Designing a nanobody against a Hymenobacter DUF7674 protein

The target is a DUF7674 domain-containing protein from Hymenobacter, possibly a single domain of it. Its site is a mostly helical surface where leucines sit among polar and charged side chains. All structures and binding outcomes here come from computation, not measurement.

Target sequence: MISPTHVKEFLVSHFPELAPELNVPENQHSLPRQLRIFAVFTQQAAEEGSLTTLKECLVVADLLRAEDEQLAHAIQNTYLRGLHFKQNAYSAQLARLLMPTQLYAVFARN

Starting nanobody: QVQLVETGGGLVQPGGSLRLSCTASGFTVSKHDMTWYRQAPGKQRELVAVILTKDDDTNYTDSVRGRFTISRDNTKNMVYLQMNSLKPEDTAVYYCNVAGSKSWGQGTQVTVSS

In silico complex, binder last:
């Protein structure tokens, strides 16, 4: 059970390397800022070819999307819009390949 | 020196099977996310399958799902692509690579023709 106020802790539990940036005071209580940080991290994994990390990011994003409507809205409008996967054929193929089905359905509509 | 050599391609009839092999040297395949790509004449190289370091998790494009299987043998430092129920649209040069690498081997030609 993940509430919008616990997204930072959930992200850090899966991706400890995000802790320094997520714990900056301006970010600690801002769901949009936390999800933008997560989107940049996800994008970097794709660009670096770290597909295991990329898949984990996309699975975590889908878990957050599924928790409630506030998180679903934030994933759609902040996280997914912060991904630049449609800008080249390789990253578009990665999205099609690795995103969980329901996350991809939301991503494809954006 | 890092090298990847693809073998096992050939001419096969529709409905047939082939097993492609990718022999790696200069690095350990079990420590990297590994990919198979293919490139048909006049088309862009496209991703076909991946095998991830975590739990050897595999993922496939829709056009090959259920027909192709990526696997690896860490003791031989090799990656495989088992291709079943081959169709003419599977005709391409097939390449294996480390995910994210822009350095390509020669590939192996697969031709599916009646």
């Amino acid at each position: 059970m993940i509430s919008p106020t616990h997204v930072k802790e959930f992200l850090v539990s899966h991706f400890p390397e995000l802790a320094p940036e997520l714990n900056v005071p301006e970010n600690q209580h801002s769901l949009p800022r936390q999800l933008r940080i997560f989107a940049v991290f996800t994008q970097q994994a794709a660009e670096e070819g770290s597909l295991t990390t990329l898949k984990e990011c996309l699975v975590v994003a889908d878990l957050l999307r599924a928790e409630d409507e506030q998180l679903a809205h934030a994933i759609q409008n902040t996280y997914l819009r912060g991904l630049h996967f449609k800008q080249n054929a390789y990253s578009a193929q990665l999205a099609r390949l690795l995103m969980p089905t329901q996350l991809y359905a939301v991503f494809a509509r954006n | 020196q890092v090298q990847l050599v693809e073998t096992g391609g050939g001419l096969v009839q529709p409905g047939g099977s082939l097993r492609l092999s990718c022999t790696a040297s200069g690095f350990t395949v079990s420590k990297h996310d590994m990919t198979w790509y293919r490139q048909a004449p006049g088309k862009q190289r496209e991703l076909v399958a991946v095998i991830l370091t975590k739990d050897d998790d595999t993922n496939y494009t829709d056009s090959v799902r259920g027909r192709f299987t990526i696997s690896r043998d860490n003791t031989k430092n090799m990656v495989y692509l088992q291709m079943n129920s081959l169709k003419p649209e599977d005709t391409a040069v097939y390449y294996c690579n480390v995910a994210g690498s822009k350095s390509w081997g020669q590939g192996t030609q697969v031709t599916v023709s009646s």

Numbering runs sequentially along each chain, without an antibody scheme. In the starting binder, Asp33 and Thr53 hydrogen-bond to target Thr52, while Lys54, Asp57 and Asp62 form salt bridges with target Glu56, Lys55 and Arg96, respectively. Every replacement is in the binder, and each mutant is built from and compared with the working design, the best so far.

Mutant 1. Would you expect Ala99 to Asp to help this binder engage the target? Prediction: No, it should greatly hinder engagement. Ala99, in CDR3, rests against target Gly49 and Leu51, whereas the mutant has no reliable pose. With binder Asp33 already beside that leucine, a second carboxylate may be hard to accommodate.

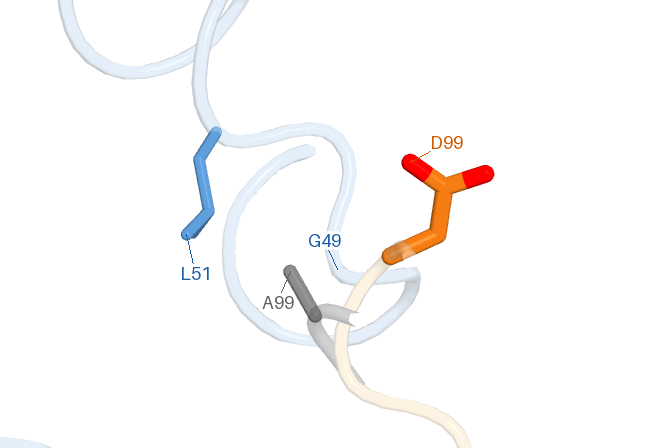
Ala99 to Asp beside target Gly49 and Leu51, with the old side chain gray, the new one orange and target residues blue. These views use one predicted model apiece and draw its polar contacts as dashes; the description keeps to bonds found in a majority of the models.

Mutant 2. Does binding rise after Thr28 to Ala, Thr53 to Tyr and Lys54 to Pro? Prediction: No, it falls. Position 28 makes no lasting contact either way. In CDR2, Tyr53 keeps only the backbone hydrogen bond to target Thr52, and proline cannot pair with target Glu56. Binder Asn59 also loses its bond to target Lys55. These polar losses probably add up.

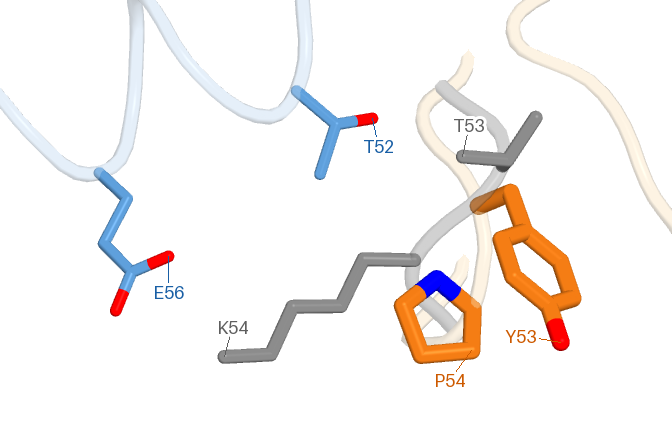
Thr53 to Tyr and Lys54 to Pro, with target Thr52 and Glu56.

Mutant 3. May I ask whether Thr35 to Val, Lys54 to Arg and Gly100 to Asn reduce the binder's hold? Prediction: No, the hold becomes firmer. Position 35 still only grazes target Leu51, and Arg54 trades the salt bridge for a light touch. Asn100 reaches further than glycine, bonding to the target's Glu47 backbone and packing against its Gly49. That may explain the gain, though no replacement is isolated. All three enter the working design.

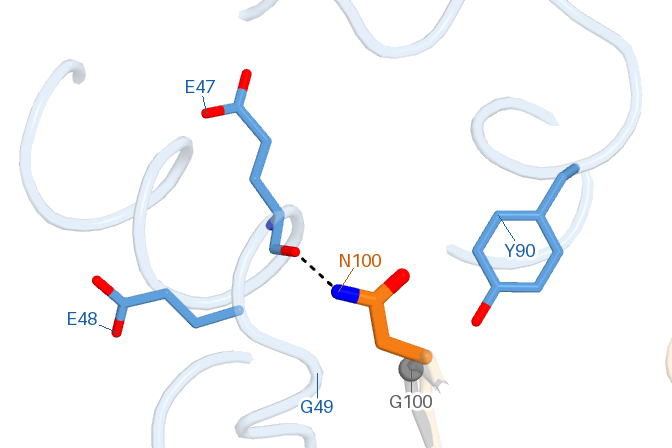
Gly100 to Asn, with target Glu47, Glu48, Gly49 and Tyr90.

Mutant 4. How does affinity change with Leu52 to His? Prediction: Affinity rises. This CDR2 histidine keeps leucine's packing against target Leu51 and Lys55 and adds packing and a hydrogen bond with target Thr52. A ring that can do both seems to suit this partly polar patch. His52 joins the working design, in which Arg54 now forms a salt bridge with target Glu56.

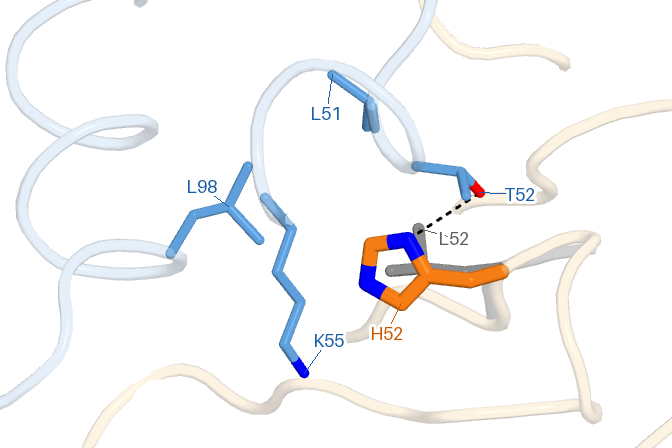
Leu52 to His, with target Leu51, Thr52, Lys55 and Leu98.

Mutant 5. Should Asp33 to Val, Thr53 to His and Asn100 to Tyr help engagement? Prediction: No, they should hinder it severely. The pose shifts. Val33, in CDR1, loses aspartate's side-chain bonds to target Leu51 and Thr52, and binder His52 also loses its bond to that threonine. His53 bonds to target Glu56 instead of Thr52, and Tyr100 contacts target Gly49 and Tyr90. These gains apparently cannot offset the partners Thr52 loses.

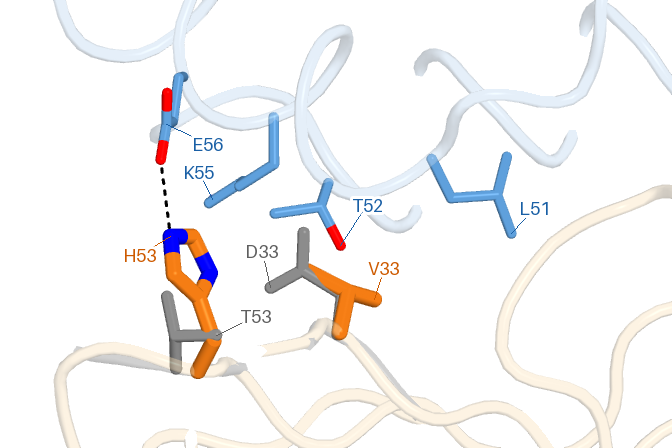
Asp33 to Val and Thr53 to His near target Leu51, Thr52, Lys55 and Glu56, with the old binder overlaid on the new pose.

Mutant 6. Does binding rise after Val35 to Trp, Thr58 to Glu and Asn59 to Tyr? Prediction: No, it falls steeply, and no dependable pose emerges. Positions 35 and 58 have little contact to lose, but Asn59, in CDR2, bonds to target Lys55 and the target's Leu97 backbone. Either large ring might crowd the interface.

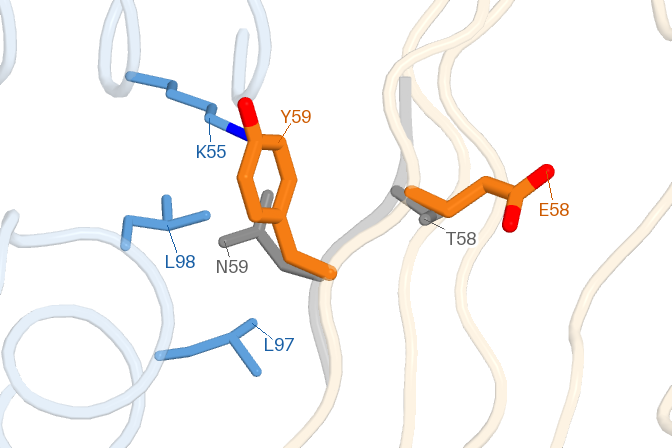
Asn59 to Tyr and Thr58 to Glu, overlaid on the earlier pose near target Lys55, Leu97 and Leu98.

Mutant 7. If you don't mind my asking, do Asp33 to Ser, Arg54 to Lys and Asn59 to Gly reduce the hold? Prediction: Yes, it is greatly reduced. No convincing pose is found. Lysine already pairs with target Glu56 in the starting binder, so suspicion falls on shortening the two hydrogen-bonding residues, 33 and 59.

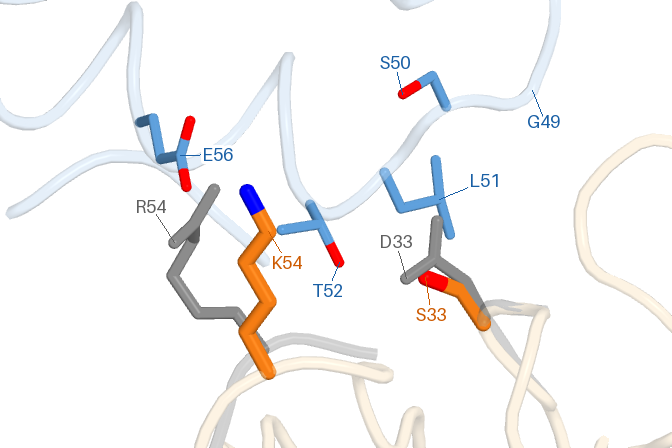
Asp33 to Ser and Arg54 to Lys, overlaid on the earlier pose near target Leu51, Thr52 and Glu56.

Mutant 8. What happens to affinity with His32 to Tyr, His52 to Leu and Arg54 to Pro? Prediction: Affinity falls sharply. Neither residue at 32 makes lasting contact. Leu52 gives up the bond to target Thr52, and Pro54 the salt bridge to target Glu56. Binder Thr53 and Asn59 each lose a hydrogen bond too, suggesting that CDR2's polar contacts support one another.

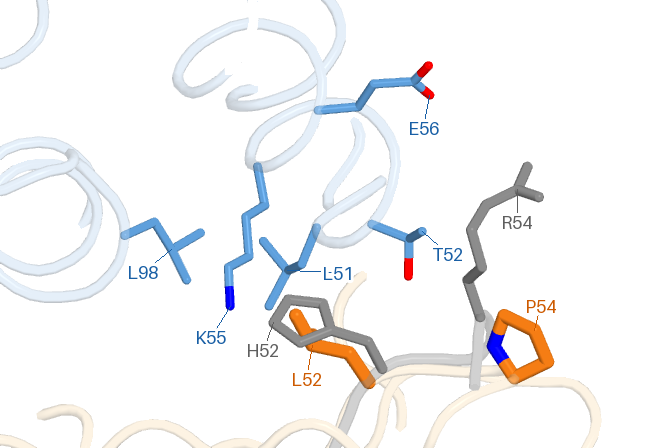
His52 to Leu and Arg54 to Pro, with target Leu51, Thr52, Lys55 and Glu56.

Mutant 9. Would you expect Asp33 to Phe, Asp57 to Glu and Asn59 to Val to help? Prediction: No, they should strongly hinder engagement. Without a trustworthy pose, the cause is uncertain. Phenylalanine and valine lack the polar groups that bond to target Thr52 and Lys55, and the longer glutamate may misplace the salt bridge to that lysine.

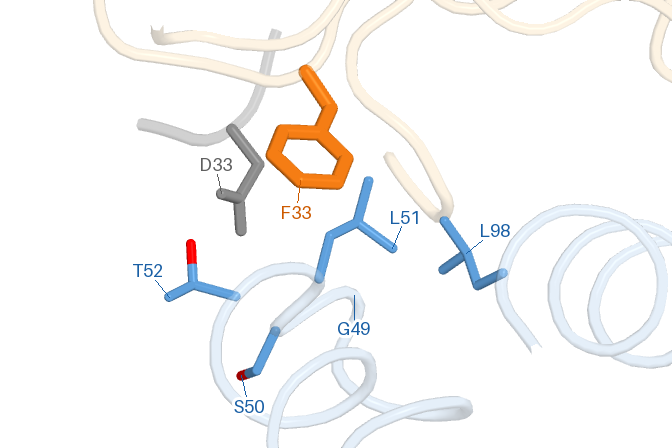
Asp33 to Phe, with target Gly49, Ser50, Leu51, Thr52 and Leu98.

Mutant 10. Does binding rise after Arg54 to Gly, Thr58 to Lys and Ala99 to Ser? Prediction: No, it drops a long way, leaving no reliable pose. Glycine removes the charge facing target Glu56, Lys58 adds a like charge near target Lys55, and Ser99 puts a hydroxyl beside target Leu51. Any of these could contribute.

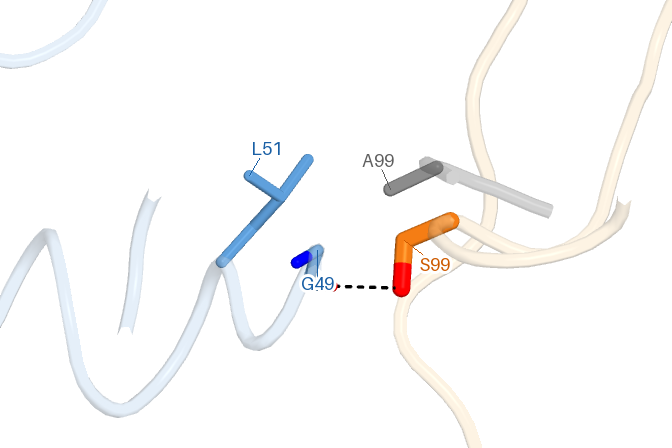
Ala99 to Ser, with target Gly49 and Leu51.

Mutant 11. May I ask whether Asn59 to Gln reduces the hold? Prediction: Yes, it is much reduced. Glutamine preserves the packing against target Lys55, Leu97 and Leu98 and the bond to the Leu97 backbone, but loses the bond to Lys55. One extra methylene probably misplaces the amide in this pose.

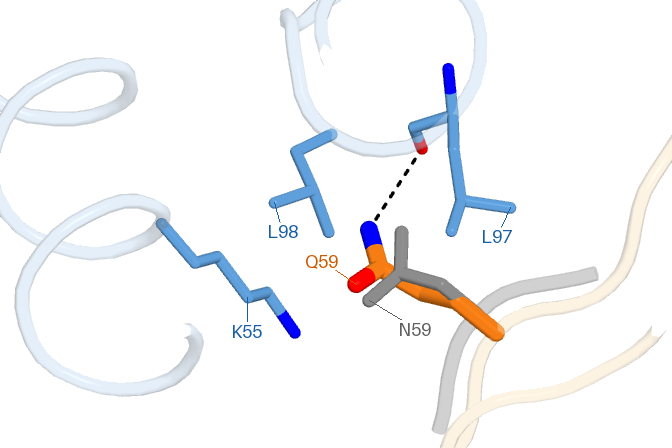
Asn59 to Gln, with target Lys55, Leu97 and Leu98.

Mutant 12. How does affinity respond to His32 to Tyr, Asp33 to Leu and Ala99 to Asp? Prediction: Affinity rises. The pose shifts, and Tyr32 just brushes target Thr52. Leu33 packs against target Leu51, Thr52 and Lys55, while Asp99 takes over bonding to Thr52's backbone and side chain. Binder His52 loses its bond there, but Asn100 gains a backbone bond with target Gly49. Since Asp99 alone fares badly in mutant 1, it may need Asp33 gone. All three enter the working design.

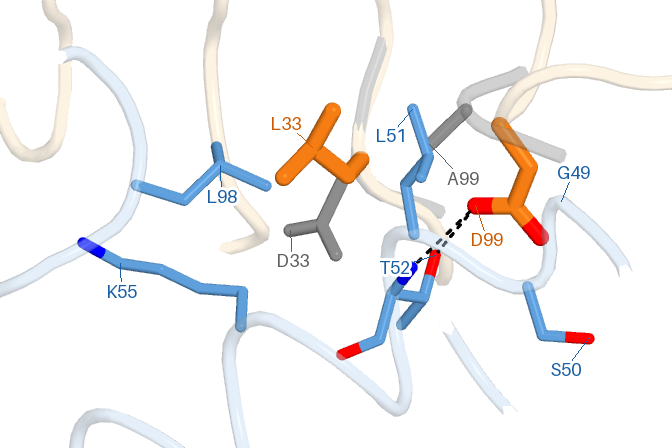
Asp33 to Leu and Ala99 to Asp near target Ser50, Leu51, Thr52 and Lys55, with the old binder overlaid on the new pose.

Mutant 13. Should Leu33 to Asp, His52 to Met and Asp99 to Ala help engagement? Prediction: No, they should hinder it greatly. The pose shifts and Asp33 regains its bonds to target Thr52, but Ala99 can only pack, and binder Asn100 loses its backbone bond with target Gly49. Met52 packs more widely than histidine without hydrogen bonding. The arrangement anchored by CDR3 seems preferable.

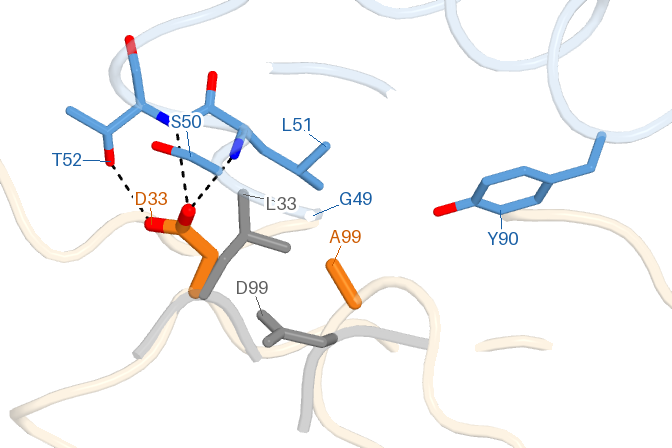
Leu33 to Asp and Asp99 to Ala near target Gly49, Leu51 and Thr52, with the old binder overlaid on the new pose.

Mutant 14. Does binding rise after Asp57 to Glu, Asp99 to Thr and Asn100 to Gln? Prediction: No, it falls heavily. Thr99 keeps the bonds to target Thr52, but Glu57 loses the salt bridge to target Lys55. Gln100 exchanges contacts with target Gly49, Leu51 and Tyr90 for a bond to target Thr53. The longer side chains may overshoot their partners, and the lost charge at 99 could also matter.

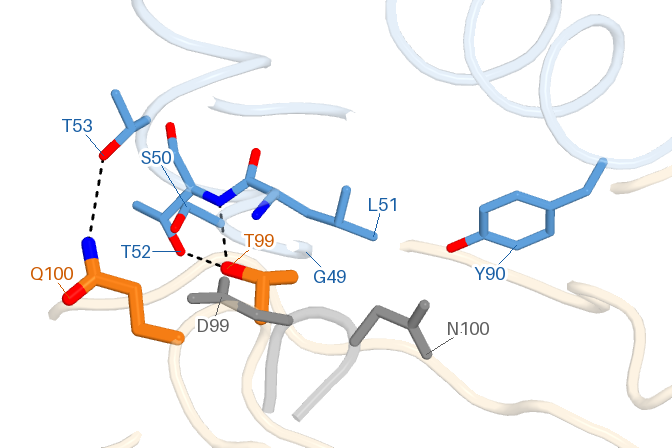
Asp99 to Thr and Asn100 to Gln, with target Gly49, Leu51, Thr52, Thr53 and Tyr90.

Mutant 15. Do Tyr32 to Trp, Leu33 to Ile and Asp99 to Ala loosen the hold, if I may ask? Prediction: Yes, drastically, and no credible pose remains. Neither 33 nor 99 now offers target Thr52 a polar side chain, a plausible cause, although tryptophan's bulk or isoleucine's branching may contribute.

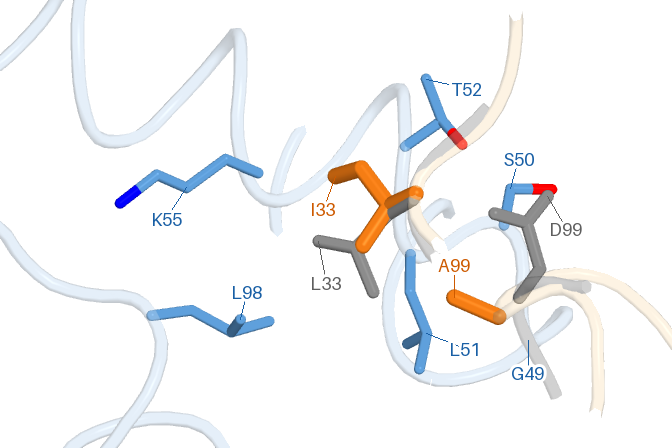
Asp99 to Ala and Leu33 to Ile, overlaid on the earlier pose near target Leu51, Thr52 and Lys55.

Mutant 16. What does Asn100 to Asp do to affinity? Prediction: Affinity holds about steady. Aspartate preserves the contacts with target Gly49, Leu51 and Tyr90, and framework Tyr37 of the binder gains a bond to Tyr90. Shape seems to matter more than charge here. The working design keeps Asn100.

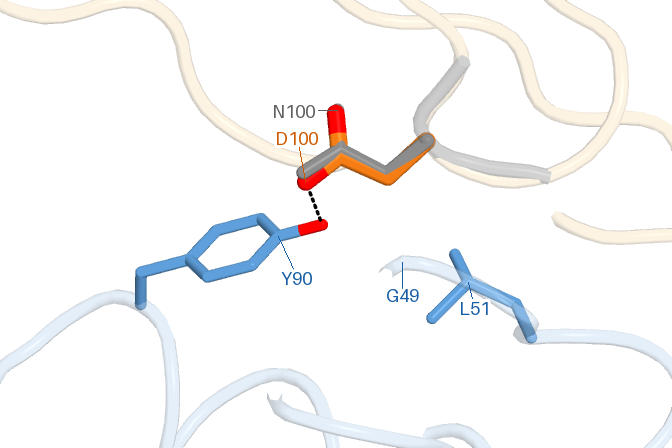
Asn100 to Asp, with target Gly49, Leu51 and Tyr90.

Mutant 17. Would you expect Leu33 to His, His52 to Asp and Asn59 to Met to help? Prediction: No, they should hinder engagement. The binder adopts a different pose. His33 and Asp52 leave target Lys55 for Leu97, with His33 bonding to the target's Met99 backbone. Met59 gains hydrophobic packing but loses asparagine's bond to the Leu97 backbone. The new contacts appear to be a poorer substitute.

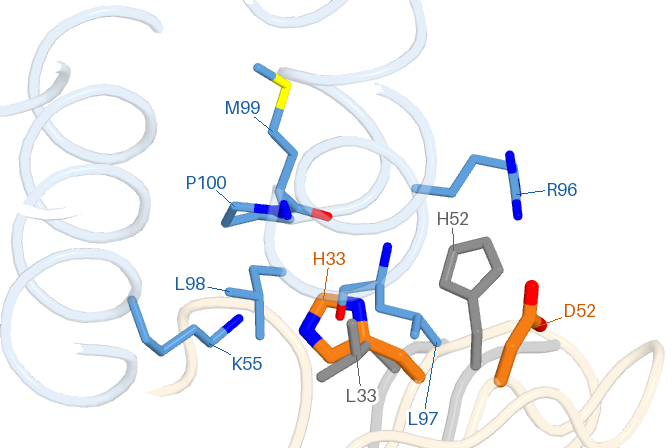
Leu33 to His and His52 to Asp near target Lys55, Leu97 and Met99, with the old binder overlaid on the new pose.

The best design overall is mutant 12, predicted to bind far better than the start, with a confidently modelled interface. It carries Tyr32, Leu33, Val35, His52, Arg54, Asp99 and Asn100.

Final nanobody: QVQLVETGGGLVQPGGSLRLSCTASGFTVSKYLMVWYRQAPGKQRELVAVIHTRDDDTNYTDSVRGRFTISRDNTKNMVYLQMNSLKPEDTAVYYCNVDNSKSWGQGTQVTVSS

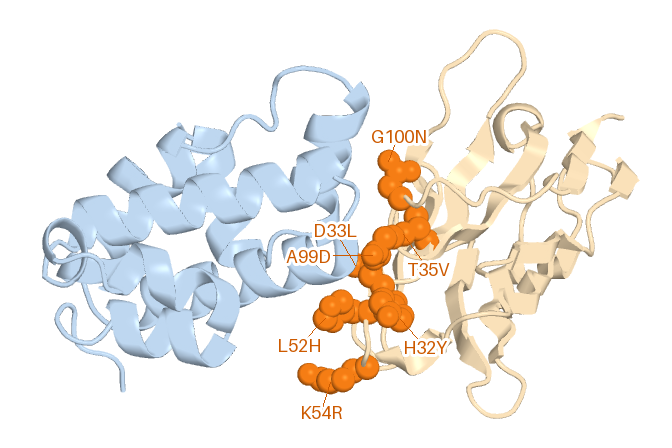
The final complex, with the target pale blue, the binder pale orange and side chains that differ from the start as orange spheres.

What does this target want? Around its Leu51 and Thr52, the predictions favor one binder carboxylate with hydrophobic packing alongside, best supplied by Asp99 and Leu33 together. They favor a short Asn or Asp at binder position 100, facing target Gly49 and Tyr90, and Asn at 59, bonding to the target's Leu97 backbone. Histidine is preferred to leucine at binder position 52, though that comparison comes from the earlier pose.

The binder's Leu47 and Val50 supply hydrophobic packing against the target helix running from Tyr90 to Leu98, and its Asp57 and Asp62 pair with target Lys55 and Arg96. Of these four, only Asp57 is varied, and never alone.

The predictions argue against aspartate at both 33 and 99, or at neither, and against lengthening Asn59. With less certainty, they disfavor longer side chains at 57 and 100, and proline or glycine at 54.